Reading a nanobody interface on a FixJ family response regulator

The target is a FixJ family two-component response regulator, or possibly one domain of it.

Target sequence: MSATPYLVSVVDDDLSVRESLQDLLRAFCHRVETFASAEEFLASEAATLSDCLILDIGMPGMTGPELQREMASRRLHTPIVFITALKDETLRLQLIKRGAVDCLYKPLGAAGLQLALGSALKKRSQ

Starting nanobody: EVQLVESGGGLVQAGGSLRLSCVASGITISNRFMAWYRQPPGNERDWVATILGDDPDYADSVKGRFTVSRDNAKNTLYLQMNSLEPEDTATYYCWDFRTKIWGQGTLVTVSS

This is the structural model for those sequences.
């Protein structure tokens, strides 16, 4: 089965998370761009070009849910997978109910990330 | 220095109501993504509600009974709790997703 080169963007203020995700996503044969803030992401071409956005919930400046809302106001409907260090299953389910593709707990495992990306990339084509 | 100070807790009979306040200093709470959590005695902290701008969201266990709101002029986040049940007994905390700080909490005890 041939790989499709998608652009996956990562927004997280934690450098170690960005590096880990870059390594994992490249192992899945995707193009990856990482951003330390929501504002950097919005200012970049990735805001319109990304096929999936992996997005931390809590960040200095604009938080993940705030970025999601800002993107919707700009009519940017990039599938979003939230990531969080807070292990709160009820909040996770509510974020999915509100339109996130998934919400994964840090530290991320390869299998869980790959499943969430598969779902996100499928929604992108719809 | 950023601080969140909860108040308004106390002892209340089942079916009663309380309004909790979270007064913020060092940050402006308008338009922020913020939350209420609670920690029942001997248990983990549980999510109760979030507010994003003016758009609230609730855990299923409190939906219809609890209302989150904010007063930007007073820099205060509120949790109105109606139809309280003994299972609502917990220390209630507010949380700011940007600074990742907790308040010190306010205890709510609901007697049967």

Residues are numbered sequentially along each chain, without an antibody numbering scheme. All structures and binding changes here are computer predictions rather than experimental observations.

The starting binder rests F33 of CDR1 and L52 of CDR2 against the target helix bearing P65 and E66. Its D55, D57 and framework W47 meet a helical stretch running from target T90 to R98, while CDR3 lies along target loops around I57 to T63 and at L86. Each trial modifies the parent sequence, meaning the best design so far, and is judged against it.

Trial 1. Problem: What does W95Y do at the base of CDR3? Solution: It is predicted to boost binding. Tyrosine packs against target L86 just as tryptophan does, so a smaller aromatic ring seems sufficient, although this shared contact does not explain the gain. W95Y enters the parent sequence.

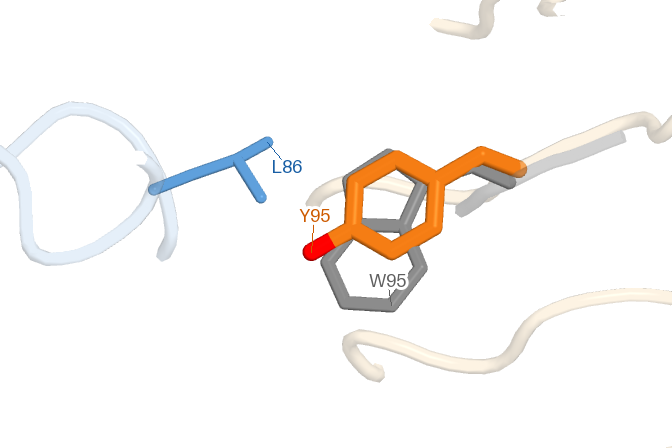
W95Y beside target L86, with the old side chain in gray, the new one in orange and target residues in blue. These views use one predicted model apiece and draw its polar contacts as dashes; only those that persist from model to model count as bonds in the text.

Trial 2. Problem: How does P56Q in CDR2 fare? Solution: It ranks better and is kept. Both residues only graze target R98, but packing against that arginine shifts from binder D57 to D55. Removing proline's backbone constraint may let the loop settle differently.

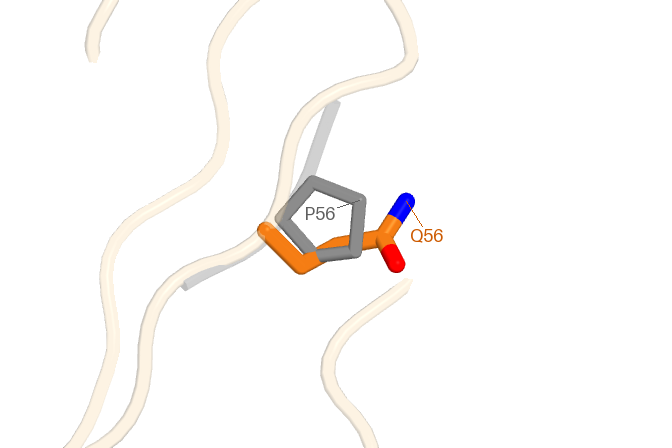
P56Q, with no target residue near enough to be drawn.

Trial 3. Problem: What follows from F33H in CDR1? Solution: Predicted binding is weaker, so the parent stays. Histidine keeps the packing on target P65 and E66 and adds packing and a hydrogen bond at T63, but the backbone hydrogen bond with E66 goes. Binder D55 loses its packing and salt bridge with target R98. Binder D60 pairs with target K97, and binder D46 bonds to target T90 while nearing the like-charged D88. The losses apparently outweigh the gains.

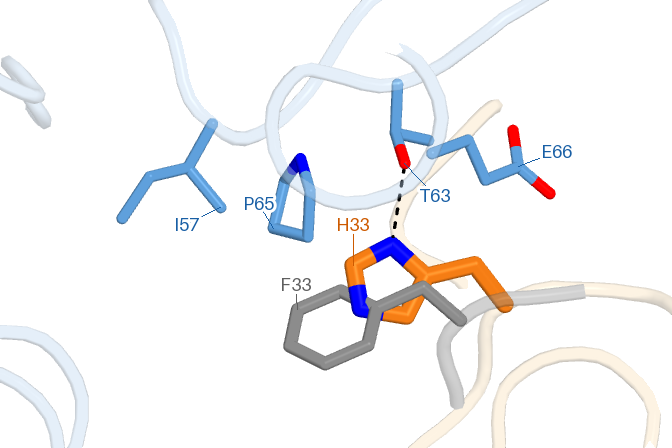
F33H with target I57, T63, P65 and E66.

Trial 4. Problem: What about F33H+A59V+R98N, spanning all three CDRs? Solution: This combination is expected to enhance affinity, and all three replacements carry forward. H33 and the surrounding contacts change as in trial 3. Binder V59 packs against target T90, which alanine hardly reaches. Binder N98 gives up arginine's packing and its salt bridge to target E66, but hydrogen-bonds to the target backbone at M59 as well as G61. Since F33H alone ranks worse, the benefit presumably depends on one or both of its companions.

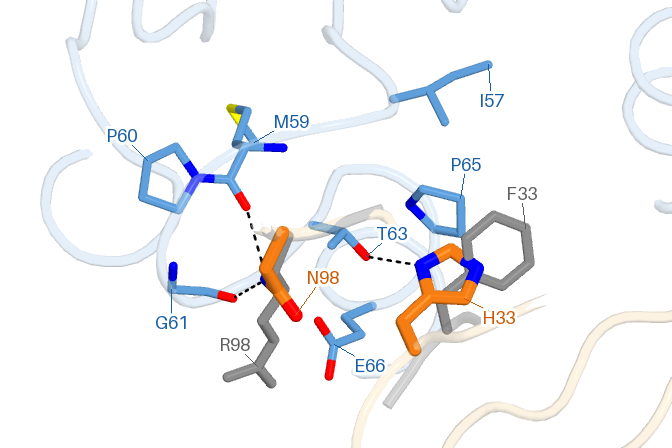
R98N and F33H with target residues including M59, G61, T63 and E66.

Trial 5. Problem: How do CDR2 and CDR3 respond to D55Q+N98Y+K100R? Solution: The variant ranks far worse and is dropped. In the parent, binder D55 now forms a salt bridge with target R69, while N98 and K100 bond to the backbone of the target's G58 to G61 loop. The variant has no reliable docked structure, and the blame cannot be divided among its replacements.

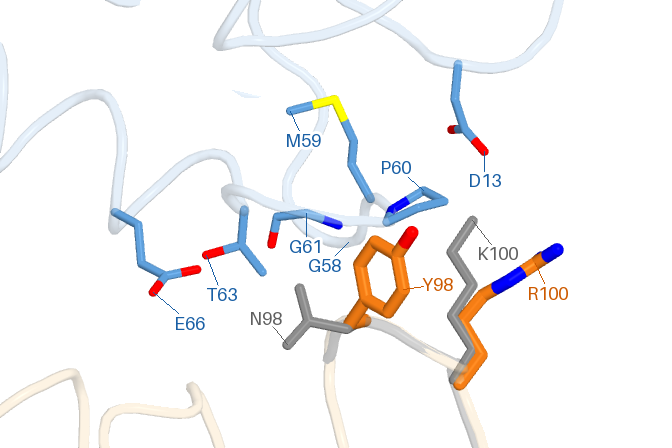
N98Y and K100R overlaid on the parent's pose, near target G58, M59, G61 and T63.

Trial 6. Problem: What is the effect of F97I in CDR3? Solution: It is predicted to diminish binding sharply and is not kept. Phenylalanine packs against target I57 and L91 and shares a backbone-to-backbone hydrogen bond with target M59. Isoleucine touches I57 and T63 but loses both L91 and that bond. New contacts elsewhere, including a salt bridge from binder K100 to target D56, do not compensate. The ring's reach and flat shape probably matter.

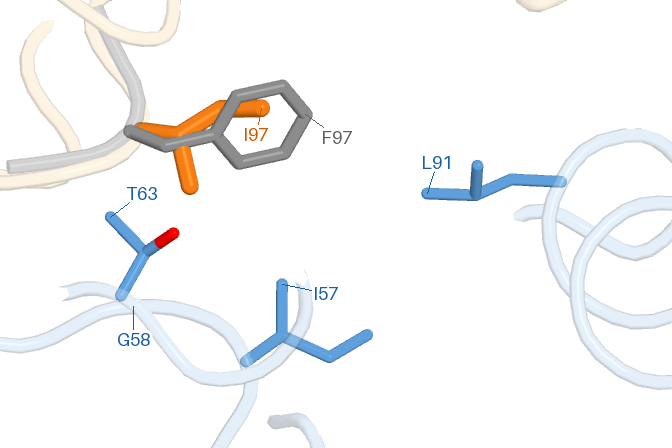
F97I with target I57, G58, T63 and L91.

Trial 7. Problem: Where does N98L in CDR3 leave the design? Solution: Predicted binding is much weaker, and N98 stays. No dependable pose emerges. Leucine is close to asparagine in size, but its side chain cannot hydrogen-bond to the target backbone at M59 and G61, a likely reason for the drop.

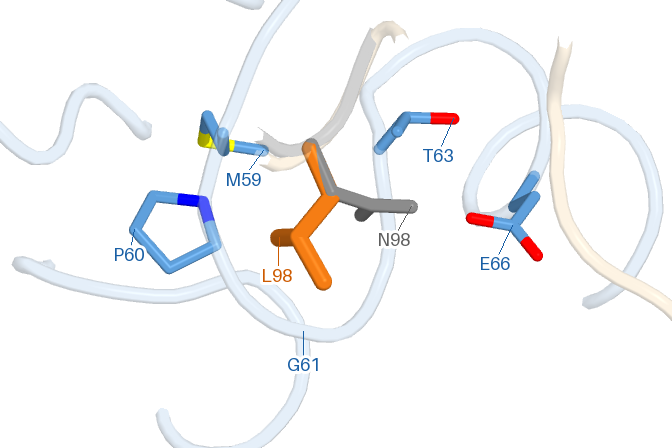
N98L overlaid on the parent's pose, beside target M59, P60, G61, T63 and E66.

Trial 8. Problem: And N98D at the same position? Solution: It also ranks far worse and is discarded, with its placement on the target uncertain. Aspartate preserves asparagine's shape but lacks the amide's hydrogen-bond donor and brings a negative charge near target E66. Either difference could upset the contact with the target's M59 and G61 backbone.

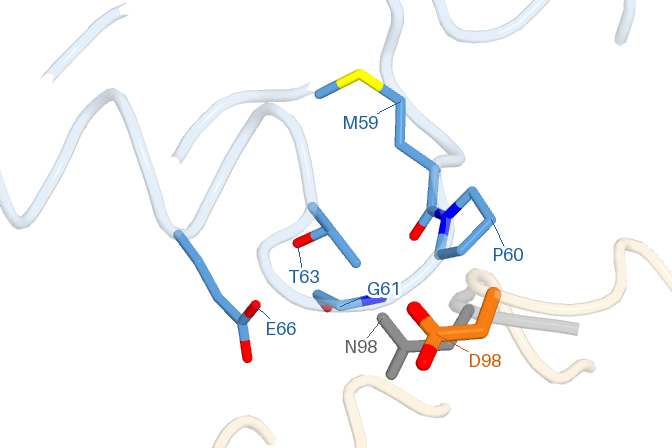
N98D with target M59, P60, G61, T63 and E66.

Trial 9. Problem: What comes of D57I+F97E+N98D across CDR2 and CDR3? Solution: The set is expected to reduce affinity greatly and is rejected. It removes the binder aspartate that engages target Q94 and R98, puts a charge where a ring meets target I57 and L91, and repeats N98D. No convincing complex results. N98D is very costly alone, so this says little about the other two.

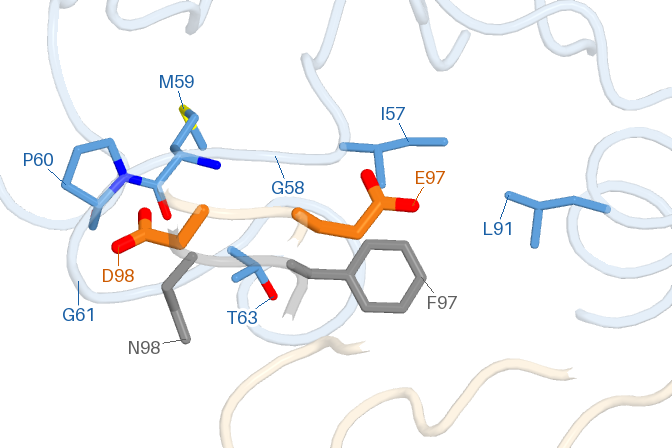
N98D and F97E with target residues including I57, M59, G61 and L91.

Trial 10. Problem: How does H33D in CDR1 compare? Solution: It is predicted to bind far worse, so histidine remains. The parent's ring bonds to target T63 and packs against T63, P65 and E66, whereas the variant cannot be placed reliably. Aspartate offers less packing surface and probably repels E66.

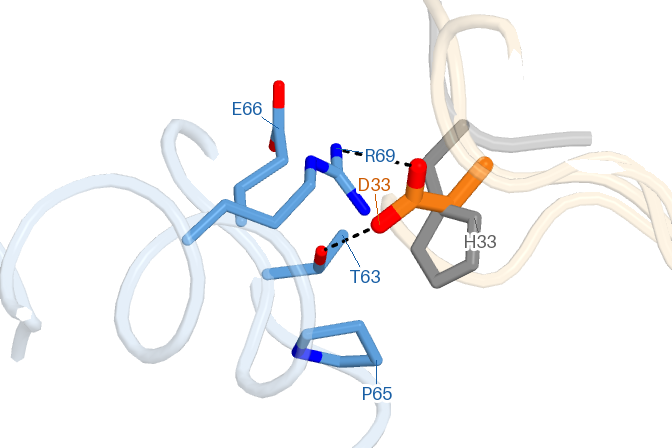
H33D with target T63, P65, E66 and R69.

Trial 11. Problem: What happens with L52D in CDR2? Solution: It ranks far worse and is set aside. Leucine packs against target P65, E66 and R69, with a backbone hydrogen bond to R69. Aspartate makes a salt bridge with R69, but loses that backbone bond and the packing on P65 and R69, and lies against the like-charged E66. The ion pair seems a poor trade for nonpolar contact.

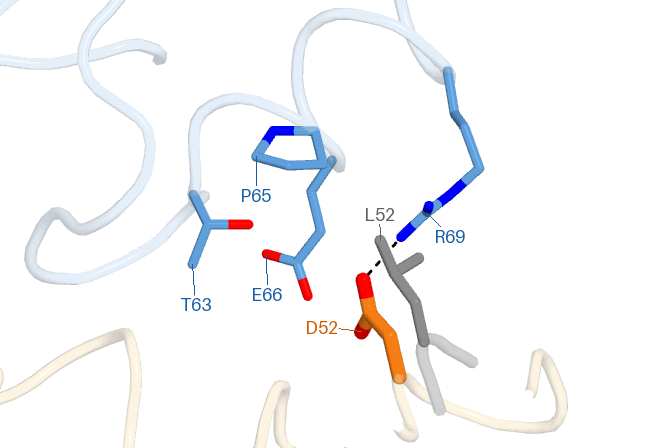
L52D with target T63, P65, E66 and R69.

Trial 12. Problem: How does the CDR2 run L52D+G53S+D54N perform? Solution: Predicted binding is weaker, and the parent stands. Binder D52 again pairs with target R69 and sits near E66, now without packing. Binder G53 and D54 only brush R69, and their replacements make no lasting contact. The penalty is milder than for L52D alone, perhaps because the loop shifts or carries less negative charge.

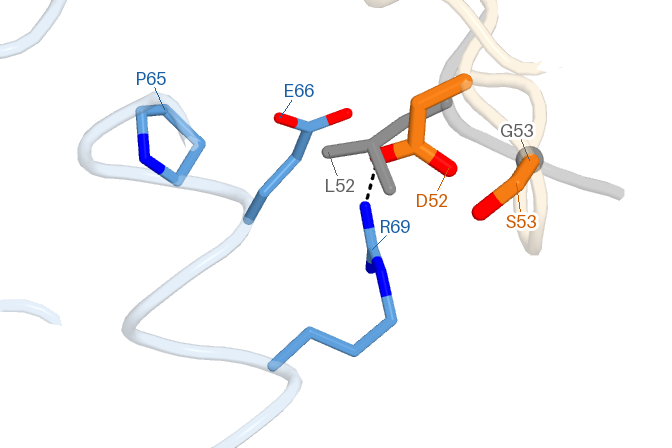
L52D and G53S with target P65, E66 and R69.

Trial 13. Problem: What does D57L do in CDR2? Solution: It is predicted to diminish binding substantially and is not adopted. Aspartate packs against and hydrogen-bonds to target Q94, and forms a salt bridge with target R98. Leucine merely packs against that arginine, and binder D46 also loses its bond to target T90. Extra packing elsewhere apparently cannot replace these polar links.

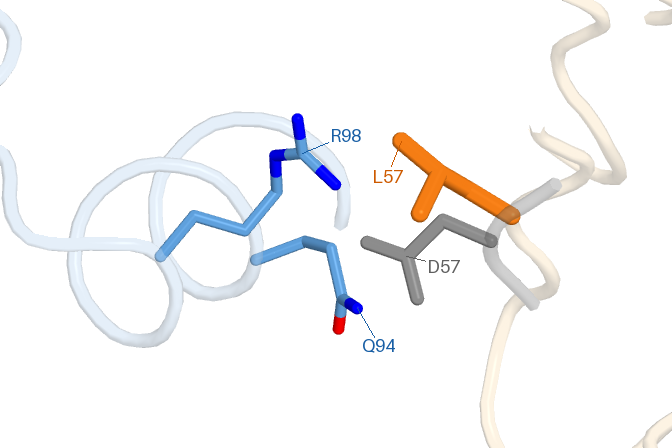
D57L with target Q94 and R98.

Trial 14. Problem: What is the result of D55H in CDR2? Solution: The design ranks much worse, so D55 is retained. Histidine lacks the negative charge behind the parent's salt bridge to target R69. That is a plausible cause, though the variant gives no trustworthy pose to check.

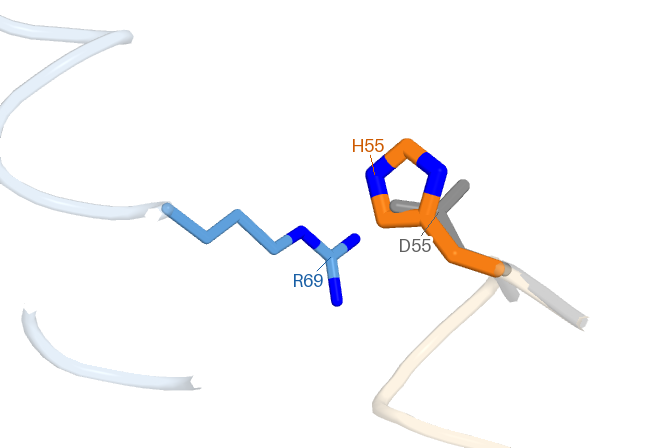
D55H overlaid on the parent's pose, beside target R69.

Trial 15. Problem: How does CDR3 take Y95W+F97H+N98F? Solution: The variant is predicted to bind far worse and is dropped, with no well-defined docking. Binder Y95 only skims target L86 in this parent. The other replacements put a more polar ring by target I57 and L91 and remove the amide that bonds to the target's loop backbone. Their separate effects are unknown.

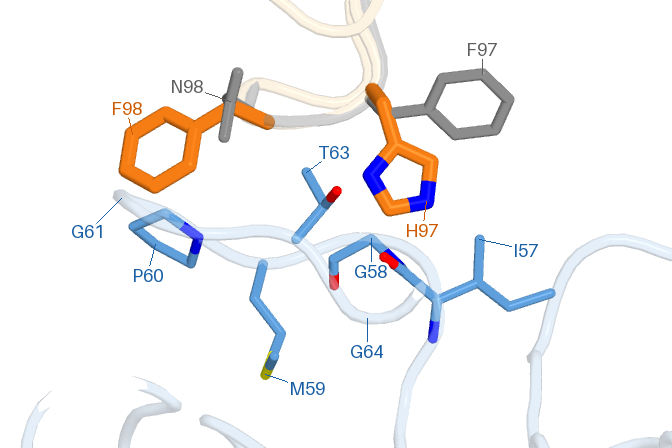
F97H and N98F overlaid on the parent's pose, near target I57, M59, G61 and T63.

Trial 16. Problem: What about D57A in CDR2? Solution: It is expected to reduce affinity steeply, leaving the parent unchanged. No reliable complex is found. Alanine, like leucine, cannot supply the side-chain bonds to target Q94 and R98. With both small and large nonpolar residues faring badly, the missing carboxylate is the likelier explanation.

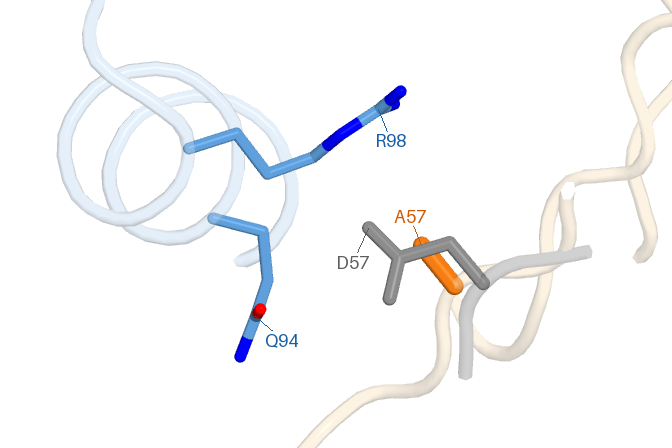
D57A with target Q94 and R98.

Trial 17. Problem: How does L52M in CDR2 fare? Solution: Predicted binding is much stronger, and the variant becomes the parent sequence. Methionine keeps leucine's packing on target P65, E66 and R69 and the backbone bond to R69, while binder Y95 regains its packing on target L86. The flexible, unbranched side chain may fit the helix more closely, but such similar contacts do not account for the size of the gain.

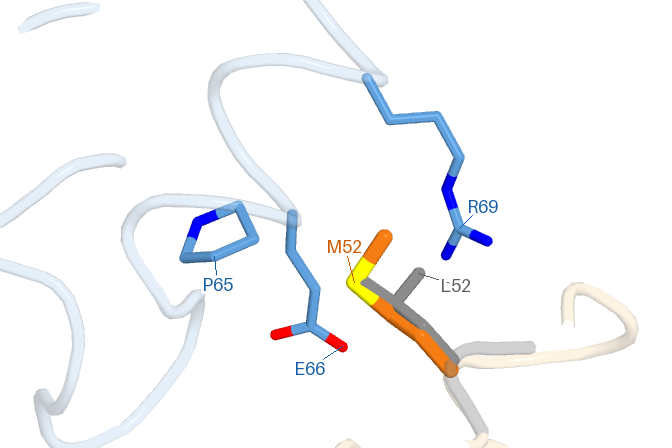
L52M with target P65, E66 and R69.

Trial 18. Problem: What follows from H33E in CDR1? Solution: It ranks far worse and is not kept. As with aspartate, the binder's placement becomes uncertain. Both acids remove the ring that covers target T63, P65 and E66 and put a negative charge by E66, so glutamate's extra length seems to offer no remedy.

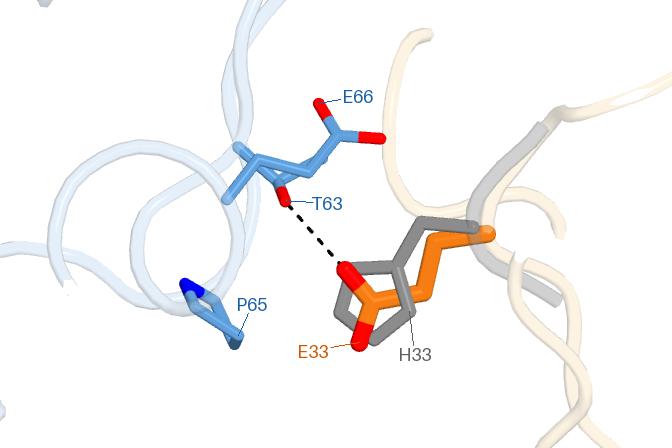
H33E with target T63, P65 and E66.

The best design overall comes from trial 17 and carries F33H+L52M+P56Q+A59V+W95Y+R98N. It ranks far better than the start, and its interface is predicted with confidence.

Final sequence: EVQLVESGGGLVQAGGSLRLSCVASGITISNRHMAWYRQPPGNERDWVATIMGDDQDYVDSVKGRFTVSRDNAKNTLYLQMNSLEPEDTATYYCYDFNTKIWGQGTLVTVSS

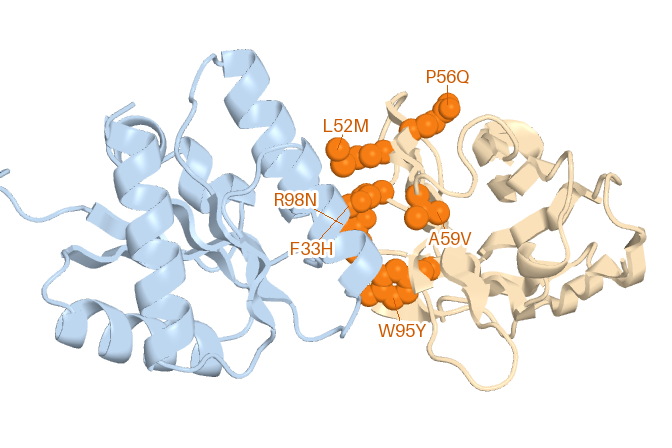
The final complex, with the target in pale blue, the binder in pale orange and side chains that differ from the start as orange spheres.

What does this target want from a binder? Against its P65, E66 and R69, the predictions favor a nonpolar side chain at binder position 52, with methionine the best tried, and a ring at 33. Histidine there ranks below phenylalanine as a lone replacement and is carried only with A59V+R98N. Acids are best avoided at both 33 and 52, probably in part because target E66 is so close.

Along the target's I57 to G61 loop, the predictions favor phenylalanine at binder 97, reaching target I57 and L91, and a hydrogen-bond donor such as asparagine at binder 98. Isoleucine at 97 and leucine or aspartate at 98 are strongly disfavored. Negative charge belongs at binder 55 and 57, where aspartates pair with target R69 and R98 respectively, and every trial that removes either ranks far worse.

The predictions also prefer tyrosine to tryptophan at binder 95, beside target L86, and glutamine to proline at binder 56. Binder Y37, W47, V59 and K100 help complete the modelled interface, though none is tested on its own.